# Fitting a minibinder to a DUF2948 protein

The target is a DUF2948 domain-containing protein from a Paracoccaceae bacterium, and the sequence used may represent just one domain. The site combines a strand at its N-terminus, a neighbouring helical surface, and a short acidic helix and loop.

Target sequence: MTVVLKKQGRKINLKAETNEDLLIMATLTQDALIKITNVKWAKKKKRFLILMTRFCWELDDSVLSNIKNSQRTNSIMSFDTVLAVRSKGIDQYNTNIILSLLTIKFHDSINRGKEIELIFSGGGNIILSVECIDIILKDVSKKFQSTASSIPTHSVINSDD

Starting binder, 71 residues: DEEITIKLLSVTKEKDDNGVLVPVYLFDISTTRTSSSGRTRTTRRRVRIRNPNGNLRELLRRLFRLARRRR

Predicted complex (target, then binder):
């Protein structure tokens, strides 16, 4: 796992290549809010993209106890080597659905191969068939408090390059 | 500008004073500094973090605190 911290904001830019890396990334993204319309599969590029509002779990307890400090940031999570995408328990007809990420698991089985499972509170999941773990988590905004309009409405994802 | 790269090298288990196995995380922290003249300089250090209660959130807070400190 590689984390790049910039001087001005401690923005995360993190790559996961192993299951141990994925566990750390899953911890950083626990309780992240994801509007269903901010999930995109670029099938030809084998890339699955999520724009999320994540809680900044990595901040010190002293920062978290200060109610005026920002606690969330907008982040892009990018999965490469994605061969197939399926889902359960997600109402695709309601584009206003906001998913809350519970955890991310990796499965490697003889019968199904390598899969990354995104598990949401409320019981829904998204399952990615992958060639390997190749995931980037990148913070793309300043931190802000979760009590404001904390769900990102800006869908500027430059995935059509 | 200053970039800090953190790499997880290993997760092992070590006995504490009571004989209980505790996860120990080994990280490599690299700091790259770019001067105003454009020269870059990279320093590296390794840190070991014991995680006796298995709380990954606490582990990450300690890790990022250590990575942020230059000394």
């Amino acid at each position: 796992m590689t984390v790049v911290l910039k001087k001005q904001g401690r923005k995360i830019n993190l790559k996961a290549e192993t299951n141990e890396d994925l566990l750390i990334m899953a911890t950083l993204t626990q309780d992240a809010l994801i509007k269903i319309t901010n999930v995109k599969w670029a099938k030809k590029k084998k890339r699955f993209l999520i724009l999320m509002t994540r809680f900044c779990w990595e901040l010190d307890d002293s920062v978290l106890s200060n109610i005026k400090n920002s606690q969330r940031t907008n982040s892009i999570m990018s999965f490469d080597t994605v061969l197939a995408v399926r889902s359960k328990g997600i109402d695709q007809y309601n584009t206003n659905i906001i998913l809350s990420l519970l955890t991310i698991k990796f499965h490697d089985s003889i019968n199904r191969g390598k899969e990354i499972e995104l598990i949401f509170s409320g019981g829904g999941n998204i399952i990615l068939s992958v060639e390997c773990i190749d995931i980037i988590l990148k913070d793309v905004s300043k931190k802000f408090q979760s009590t404001a309009s904390s769900i990102p409405t800006h869908s500027v994802i430059n995935s059509d390059d | 500008d200053e970039e800090i790269t953190i790499k997880l090298l290993s997760v092992t288990k070590e006995k504490d004073d009571n004989g209980v196995l505790v996860p120990v995380y080994l990280f490599d922290i690299s700091t790259t500094r770019t001067s105003s003249s454009g020269r870059t300089r990279t320093t590296r250090r390794r840190v070991r973090i014991r995680n006796p209660n298995g709380n990954l959130r606490e582990l990450l807070r300690r890790l990022f605190r250590l990575a942020r400190r230059r000394r």

The binder's first strand pairs with the target's at Val3 and Leu5, while its helix lies across target Ile24, Thr27, Leu28 and the stretch from Trp57 to Asp61. Every effect here rests on assessing a predicted interface, so structures and outcomes alike are computed, not measured.

Each candidate makes replacements in the working design, the best binder so far, and is compared with it.

## The paired strand and the binder helix

The first candidate is Ile6→Glu + Arg57→Glu. Ile6 pairs with the backbone of target Val3 and packs against it, while Arg57 hydrogen-bonds to target Gln30 and rests on Trp57. Predicted affinity is far lower, and the model cannot place the binder reliably. Putting negative charge on a nonpolar strand contact, or near target Asp31, could each be responsible.

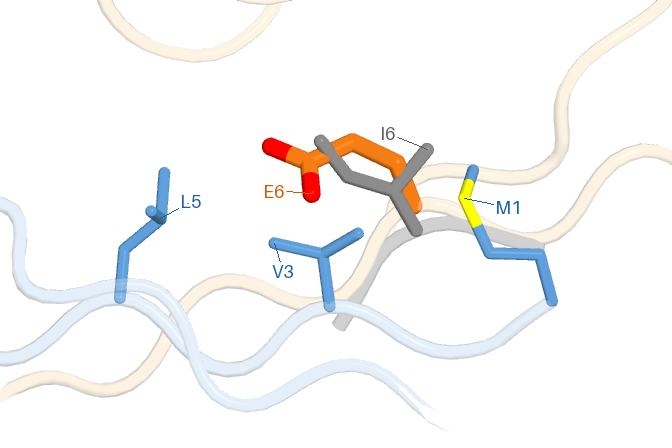
Ile6→Glu, laid onto the earlier pose, near target Met1, Val3 and Leu5, with the old side chain gray, the new one orange and target residues blue. Each close-up shows one of several predicted models, with close polar atoms joined by dashes; the text goes by what most predictions agree on, which may be fewer bonds.

Next comes Ile4→Val + Leu56→His. Ile4 meets target Leu5 through both backbone and side chain, and Leu56 touches target Thr27. This candidate is predicted to bind worse, again with an uncertain pose. Valine is shorter and histidine more polar, so either may weaken nonpolar packing.

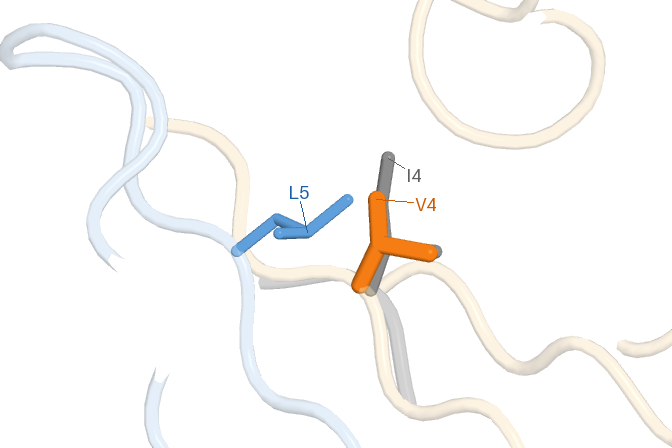
Ile4→Val beside target Leu5.

Arg65→His + Arg68→Glu alters residues that both form salt bridges with target Asp60; Arg68 also lies against the like-charged target Arg10. Predicted affinity is essentially unchanged, and the working design stays. His65 makes no lasting contact, while Glu68 forms a salt bridge with Arg10 and a backbone hydrogen bond to target Lys7. The new pairing may simply offset those lost.

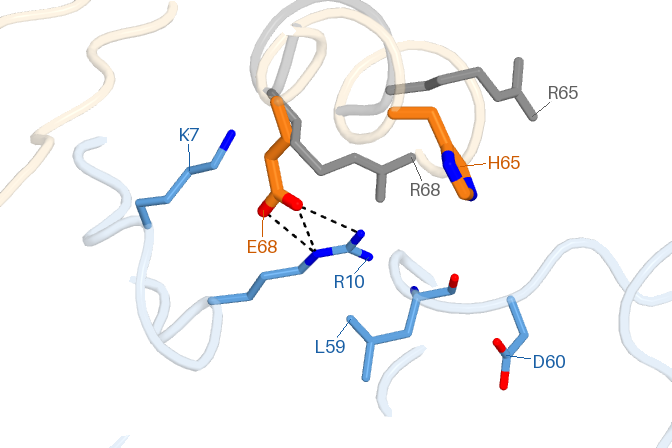
Arg65→His + Arg68→Glu near target Lys7, Arg10, Leu59 and Asp60.

## The acidic loop and the target helix

In Tyr25→Trp + Arg61→His, the tyrosine has no steady target contact. The arginine hydrogen-bonds to the backbone of target Trp57 and Leu59, packs on Glu58 and Leu59, and forms a salt bridge with Asp61. The pair is predicted to bind better and becomes the working design. Trp25 reaches target Ile24, which binder Leu60 releases, and His61 rests on target Asp60. The larger ring plausibly covers more nonpolar surface, though either replacement could supply the gain.

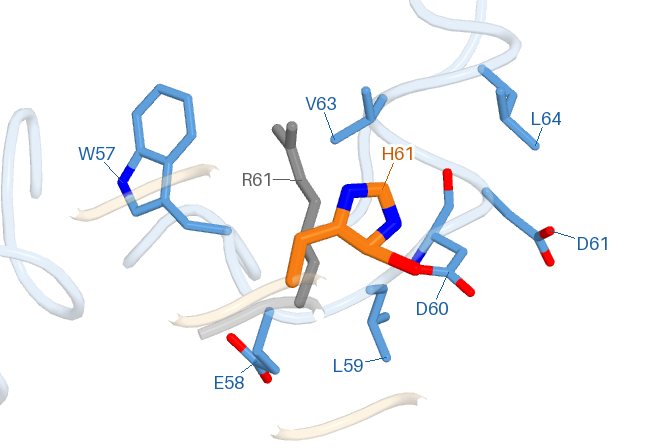
Arg61→His beside target Trp57 to Asp61, Val63 and Leu64.

His61→Gln + Arg65→Tyr replaces the histidine lying on target Asp60 and an arginine that now only grazes it. Predicted binding is about level, so neither is kept. Gln61 packs on Asp60 and hydrogen-bonds to its backbone, and Tyr65 meets target Leu64. Added contacts need not add up to a gain.

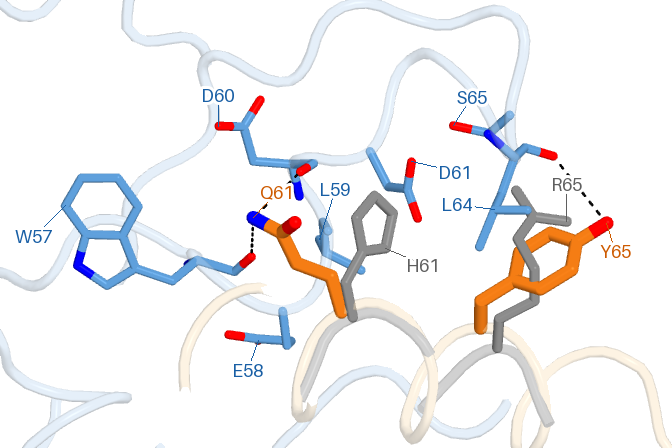
His61→Gln + Arg65→Tyr near target Trp57 to Asp61, Leu64 and Ser65.

Leu8→Arg + Arg57→Ile changes a leucine that pairs with the backbone of target Met1 and touches Glu20, along with the arginine on target Gln30 and Trp57. Predicted affinity is lower, and no dependable pose emerges. Isoleucine cannot make the side-chain hydrogen bond to Gln30, although the new charge at position 8 may also matter.

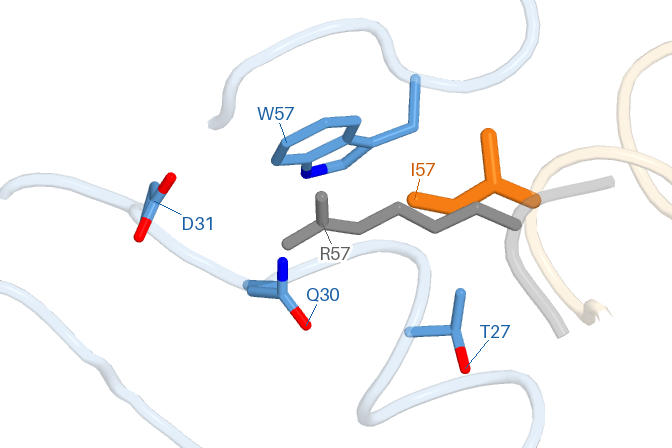
Arg57→Ile near target Thr27, Gln30, Asp31 and Trp57.

The next candidate is Lys13→Arg + Leu56→Met. Lys13 has no steady partner, and Leu56 now touches target Leu23 and Thr27. It is predicted to bind better, and both replacements carry forward. Arg13 stays clear of the target, while Met56 adds target Ile24 to those contacts and binder Trp25 gains target Leu23. A flexible nonpolar chain probably suits this helical surface, though its effect is not isolated.

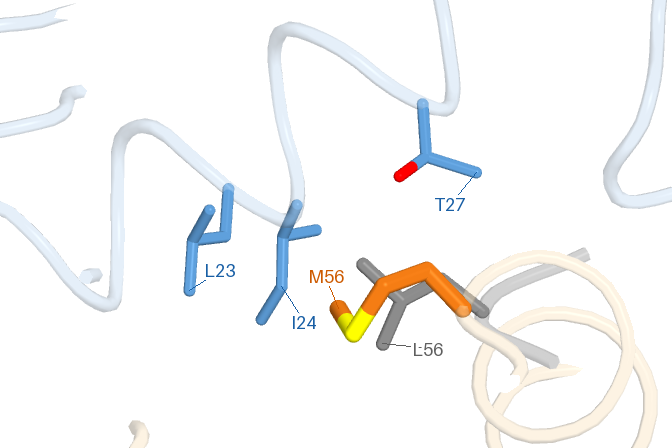
Leu56→Met against target Leu23, Ile24 and Thr27.

## The nonpolar centre

Ile4→Gln + Phe64→Met involves the isoleucine paired with target Leu5 and a ring that touches target Val3, Leu5, Ile12 and Glu58. The result is lower predicted affinity. Gln4 loses the strand pairing, and Met64 keeps only Glu58. Other contacts go too, including the salt bridge that binder Arg57 has been making with target Asp31. Weaker nonpolar packing probably loosens the whole interface.

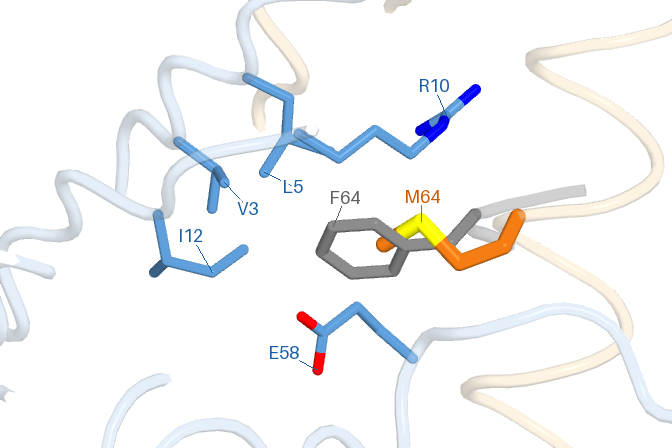
Phe64→Met near target Val3, Leu5, Arg10, Ile12 and Glu58.

In Leu60→Val + Arg71→Gln, the leucine lies on target Thr27, Leu28 and Trp57, and the terminal arginine has no steady contact. Predicted affinity is higher, making this the working design. Val60 trades Trp57 for target Glu58, Gln71 remains free, and binder His61 gains a hydrogen bond to the backbone of target Asp60. A smaller side chain at 60 may let the helix settle more comfortably.

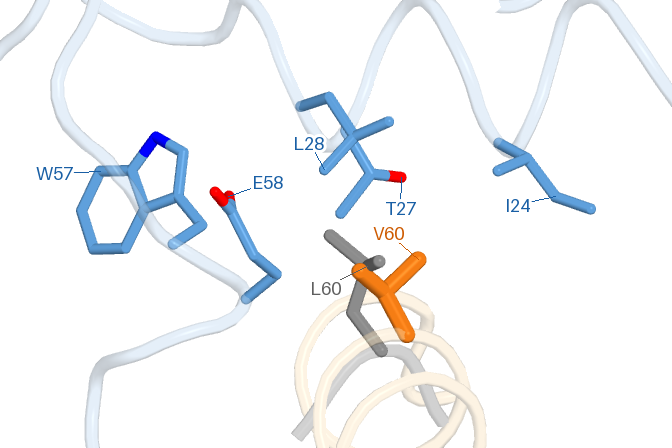
Leu60→Val near target Ile24, Thr27, Leu28, Trp57 and Glu58.

Thr5→Ser + Met56→Asp changes a threonine that brushes target Thr2 and the methionine spanning target Leu23, Ile24 and Thr27. The candidate is predicted to bind worse. Ser5 only skims target Val3, and Asp56 loses Ile24. A short, charged side chain is probably a poor match for this largely nonpolar patch.

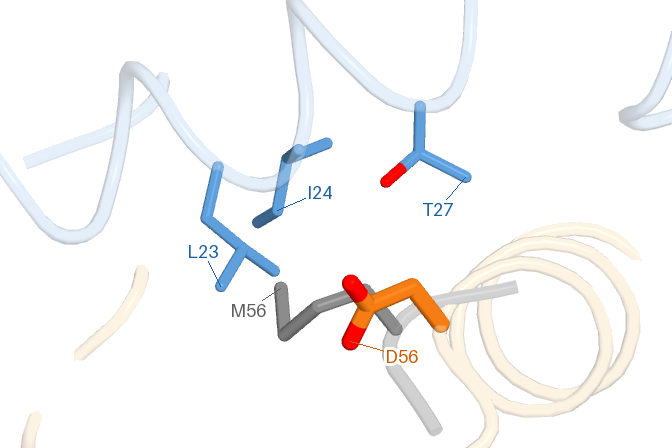
Met56→Asp against target Leu23, Ile24 and Thr27.

## Along the binder's sheet

Thr5→Val + Asp17→Lys + Thr40→Val involves little direct contact: Thr5 brushes target Thr2, and the others have no steady partner. Predicted affinity rises, and all three join the working design. Val5 lightly touches target Thr2, Val3 and Val4, while Lys17 and Val40 stay clear. Binder Glu3 gains target Lys6, and binder Arg68 leaves target Arg10. These contacts hardly explain the gain, though valine's preference for strands might steady the sheet.

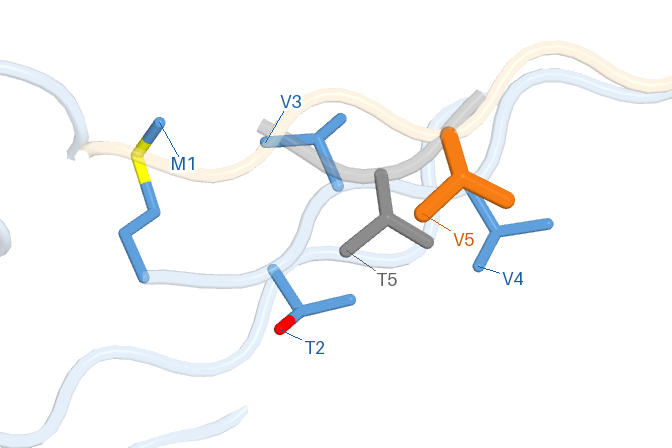
Thr5→Val beside target Met1, Thr2, Val3 and Val4.

Val5→Lys + Leu8→Val takes that lightly engaged valine together with the leucine that pairs with target Met1 and packs on Met1 and Glu20. This combination is predicted to bind worse. Lys5 packs on target Thr2, but Val8 keeps only Glu20, and binder Phe27 also loses Met1. Releasing the end of the target strand is a likely cost.

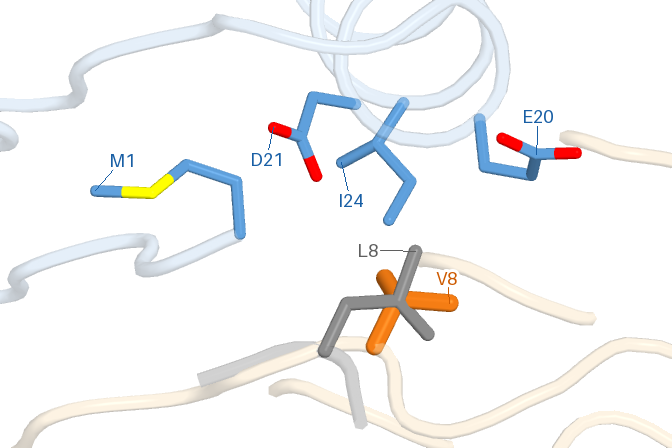
Leu8→Val near target Met1, Glu20, Asp21 and Ile24.

Arg13→Lys + Leu63→Ile changes residues with no steady target contact. Predicted affinity barely moves, and the working design stands. Neither new side chain engages the target. Since restoring Lys13 shows no clear cost here, Met56 looks the likelier source of their earlier joint gain.

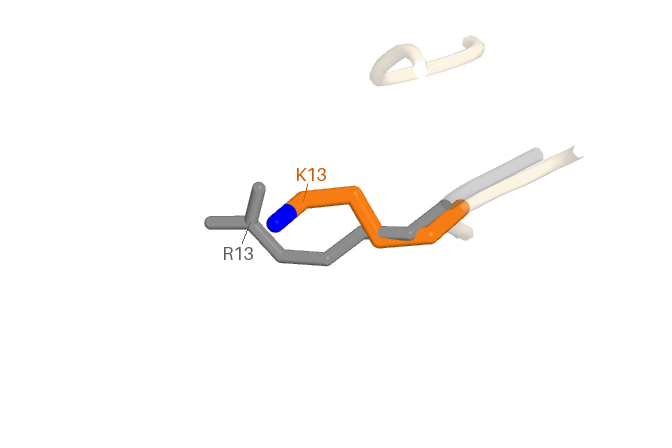
Arg13→Lys, with no target residue close enough to draw.

In Val5→Ser + Trp25→Pro + Thr42→Arg, Val5 grazes the target strand, Trp25 covers target Glu20, Leu23 and Ile24, and Thr42 has no steady partner. The candidate is predicted to bind far worse, with no reliable pose. Proline removes the broad ring and lacks the backbone NH used in sheet bonding, making it the main suspect among the three.

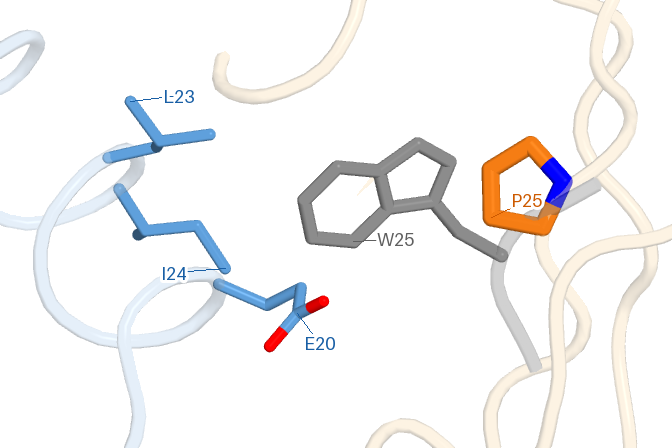
Trp25→Pro near target Glu20, Leu23 and Ile24.

Ile4→Phe + Arg57→Ala replaces the partner of target Leu5 and the arginine that engages target Gln30, Asp31 and Trp57. Predicted affinity falls steeply. Phe4 makes no lasting contact, and Ala57 merely brushes target Thr27 and Ile157. Binder Trp25 and Phe27 also lose target Leu23 and Met1, respectively. The ring may fit the strand pairing poorly, and alanine cannot supply arginine's polar bonds.

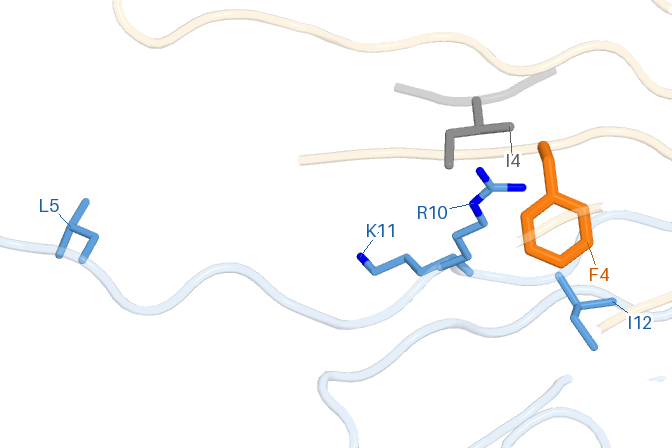
Ile4→Phe near target Leu5, Arg10, Lys11 and Ile12.

## The contact face of the binder helix

Val5→Thr + Met56→Glu + His61→Arg changes the valine beside the target strand, the methionine on target Leu23, Ile24 and Thr27, and the histidine on target Asp60 and Asp61. It is predicted to bind worse. Thr5 skims target Met1 and Thr2, Glu56 loses Ile24 as aspartate did, and Arg61 only grazes its neighbours, without the Asp60 hydrogen bond. Charge at 56 again seems unsuitable, but the other replacements may share the cost.

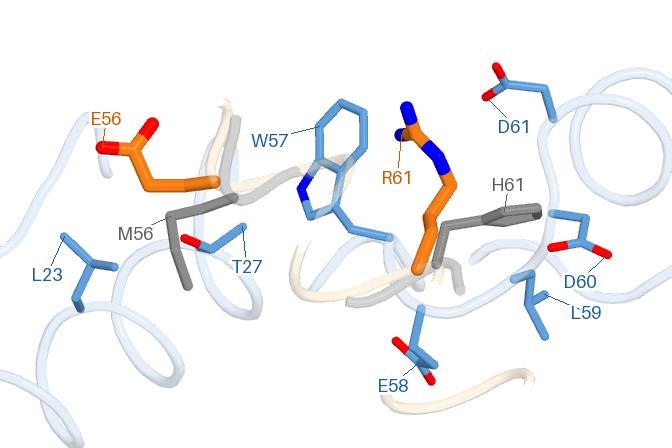
Met56→Glu + His61→Arg near target Leu23, Thr27 and Trp57 to Asp61.

His61→Leu + Phe64→Lys replaces the hydrogen-bond partner of target Asp60 and the ring set among target Val3, Leu5, Ile12, Leu28 and Glu58. Predicted affinity is much lower, and the binder's placement becomes uncertain. Lysine would bring charge into a mostly nonpolar pocket, while leucine's side chain offers the acidic loop no hydrogen bond.

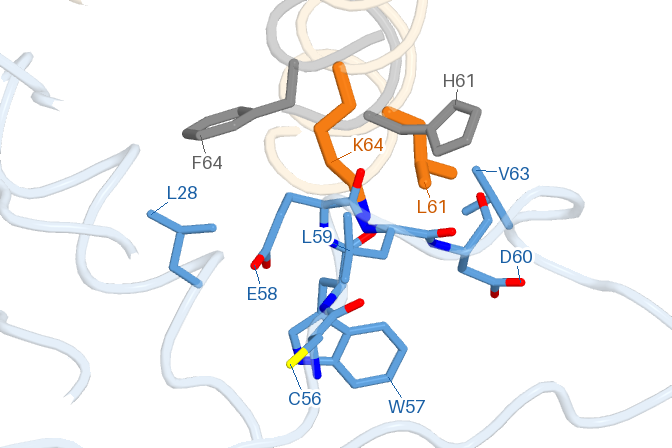
His61→Leu + Phe64→Lys, laid onto the earlier pose, near target Leu28, Cys56 to Asp60 and Val63.

## The interface as a whole

The best design carries Thr5→Val + Lys13→Arg + Asp17→Lys + Tyr25→Trp + Thr40→Val + Leu56→Met + Leu60→Val + Arg61→His + Arg71→Gln. It is predicted to bind far better than the starting binder, with a confidently modelled interface.

Final sequence: DEEIVIKLLSVTREKDKNGVLVPVWLFDISTTRTSSSGRVRTTRRRVRIRNPNGNMRELVHRLFRLARRRQ

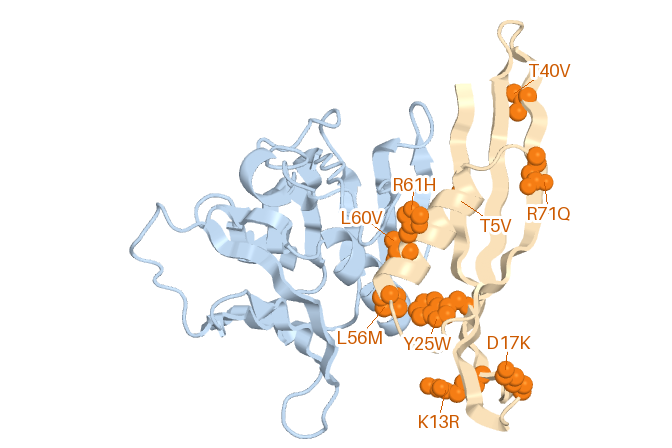
The final complex, with the target pale blue, the binder pale orange and side chains that differ from the start as orange spheres.

Because replacements come in groups, preferences at individual positions remain inferences. The predictions favor a binder strand whose Ile4, Ile6 and Leu8 pair with target Leu5, Val3 and Met1, with valine at binder position 5. They favor nonpolar cover for target Leu23, Ile24, Thr27 and Leu28, shared among the broad rings of Trp25 and Phe27, a flexible Met56 and a compact Val60. Binder Phe64 fills the pocket between the target's strand and helices.

At the polar rim, the predictions favor binder Arg57 facing target Gln30 and Asp31, and a hydrogen-bonding residue at 61, histidine or perhaps glutamine, facing target Asp60. Binder positions 13, 63, 65 and 68 appear more tolerant. The changes to avoid are charge or added polarity at 56, charge at 6 or 64, proline at 25, shortening Leu8, and giving up Ile4, Arg57 or the ring of Phe64.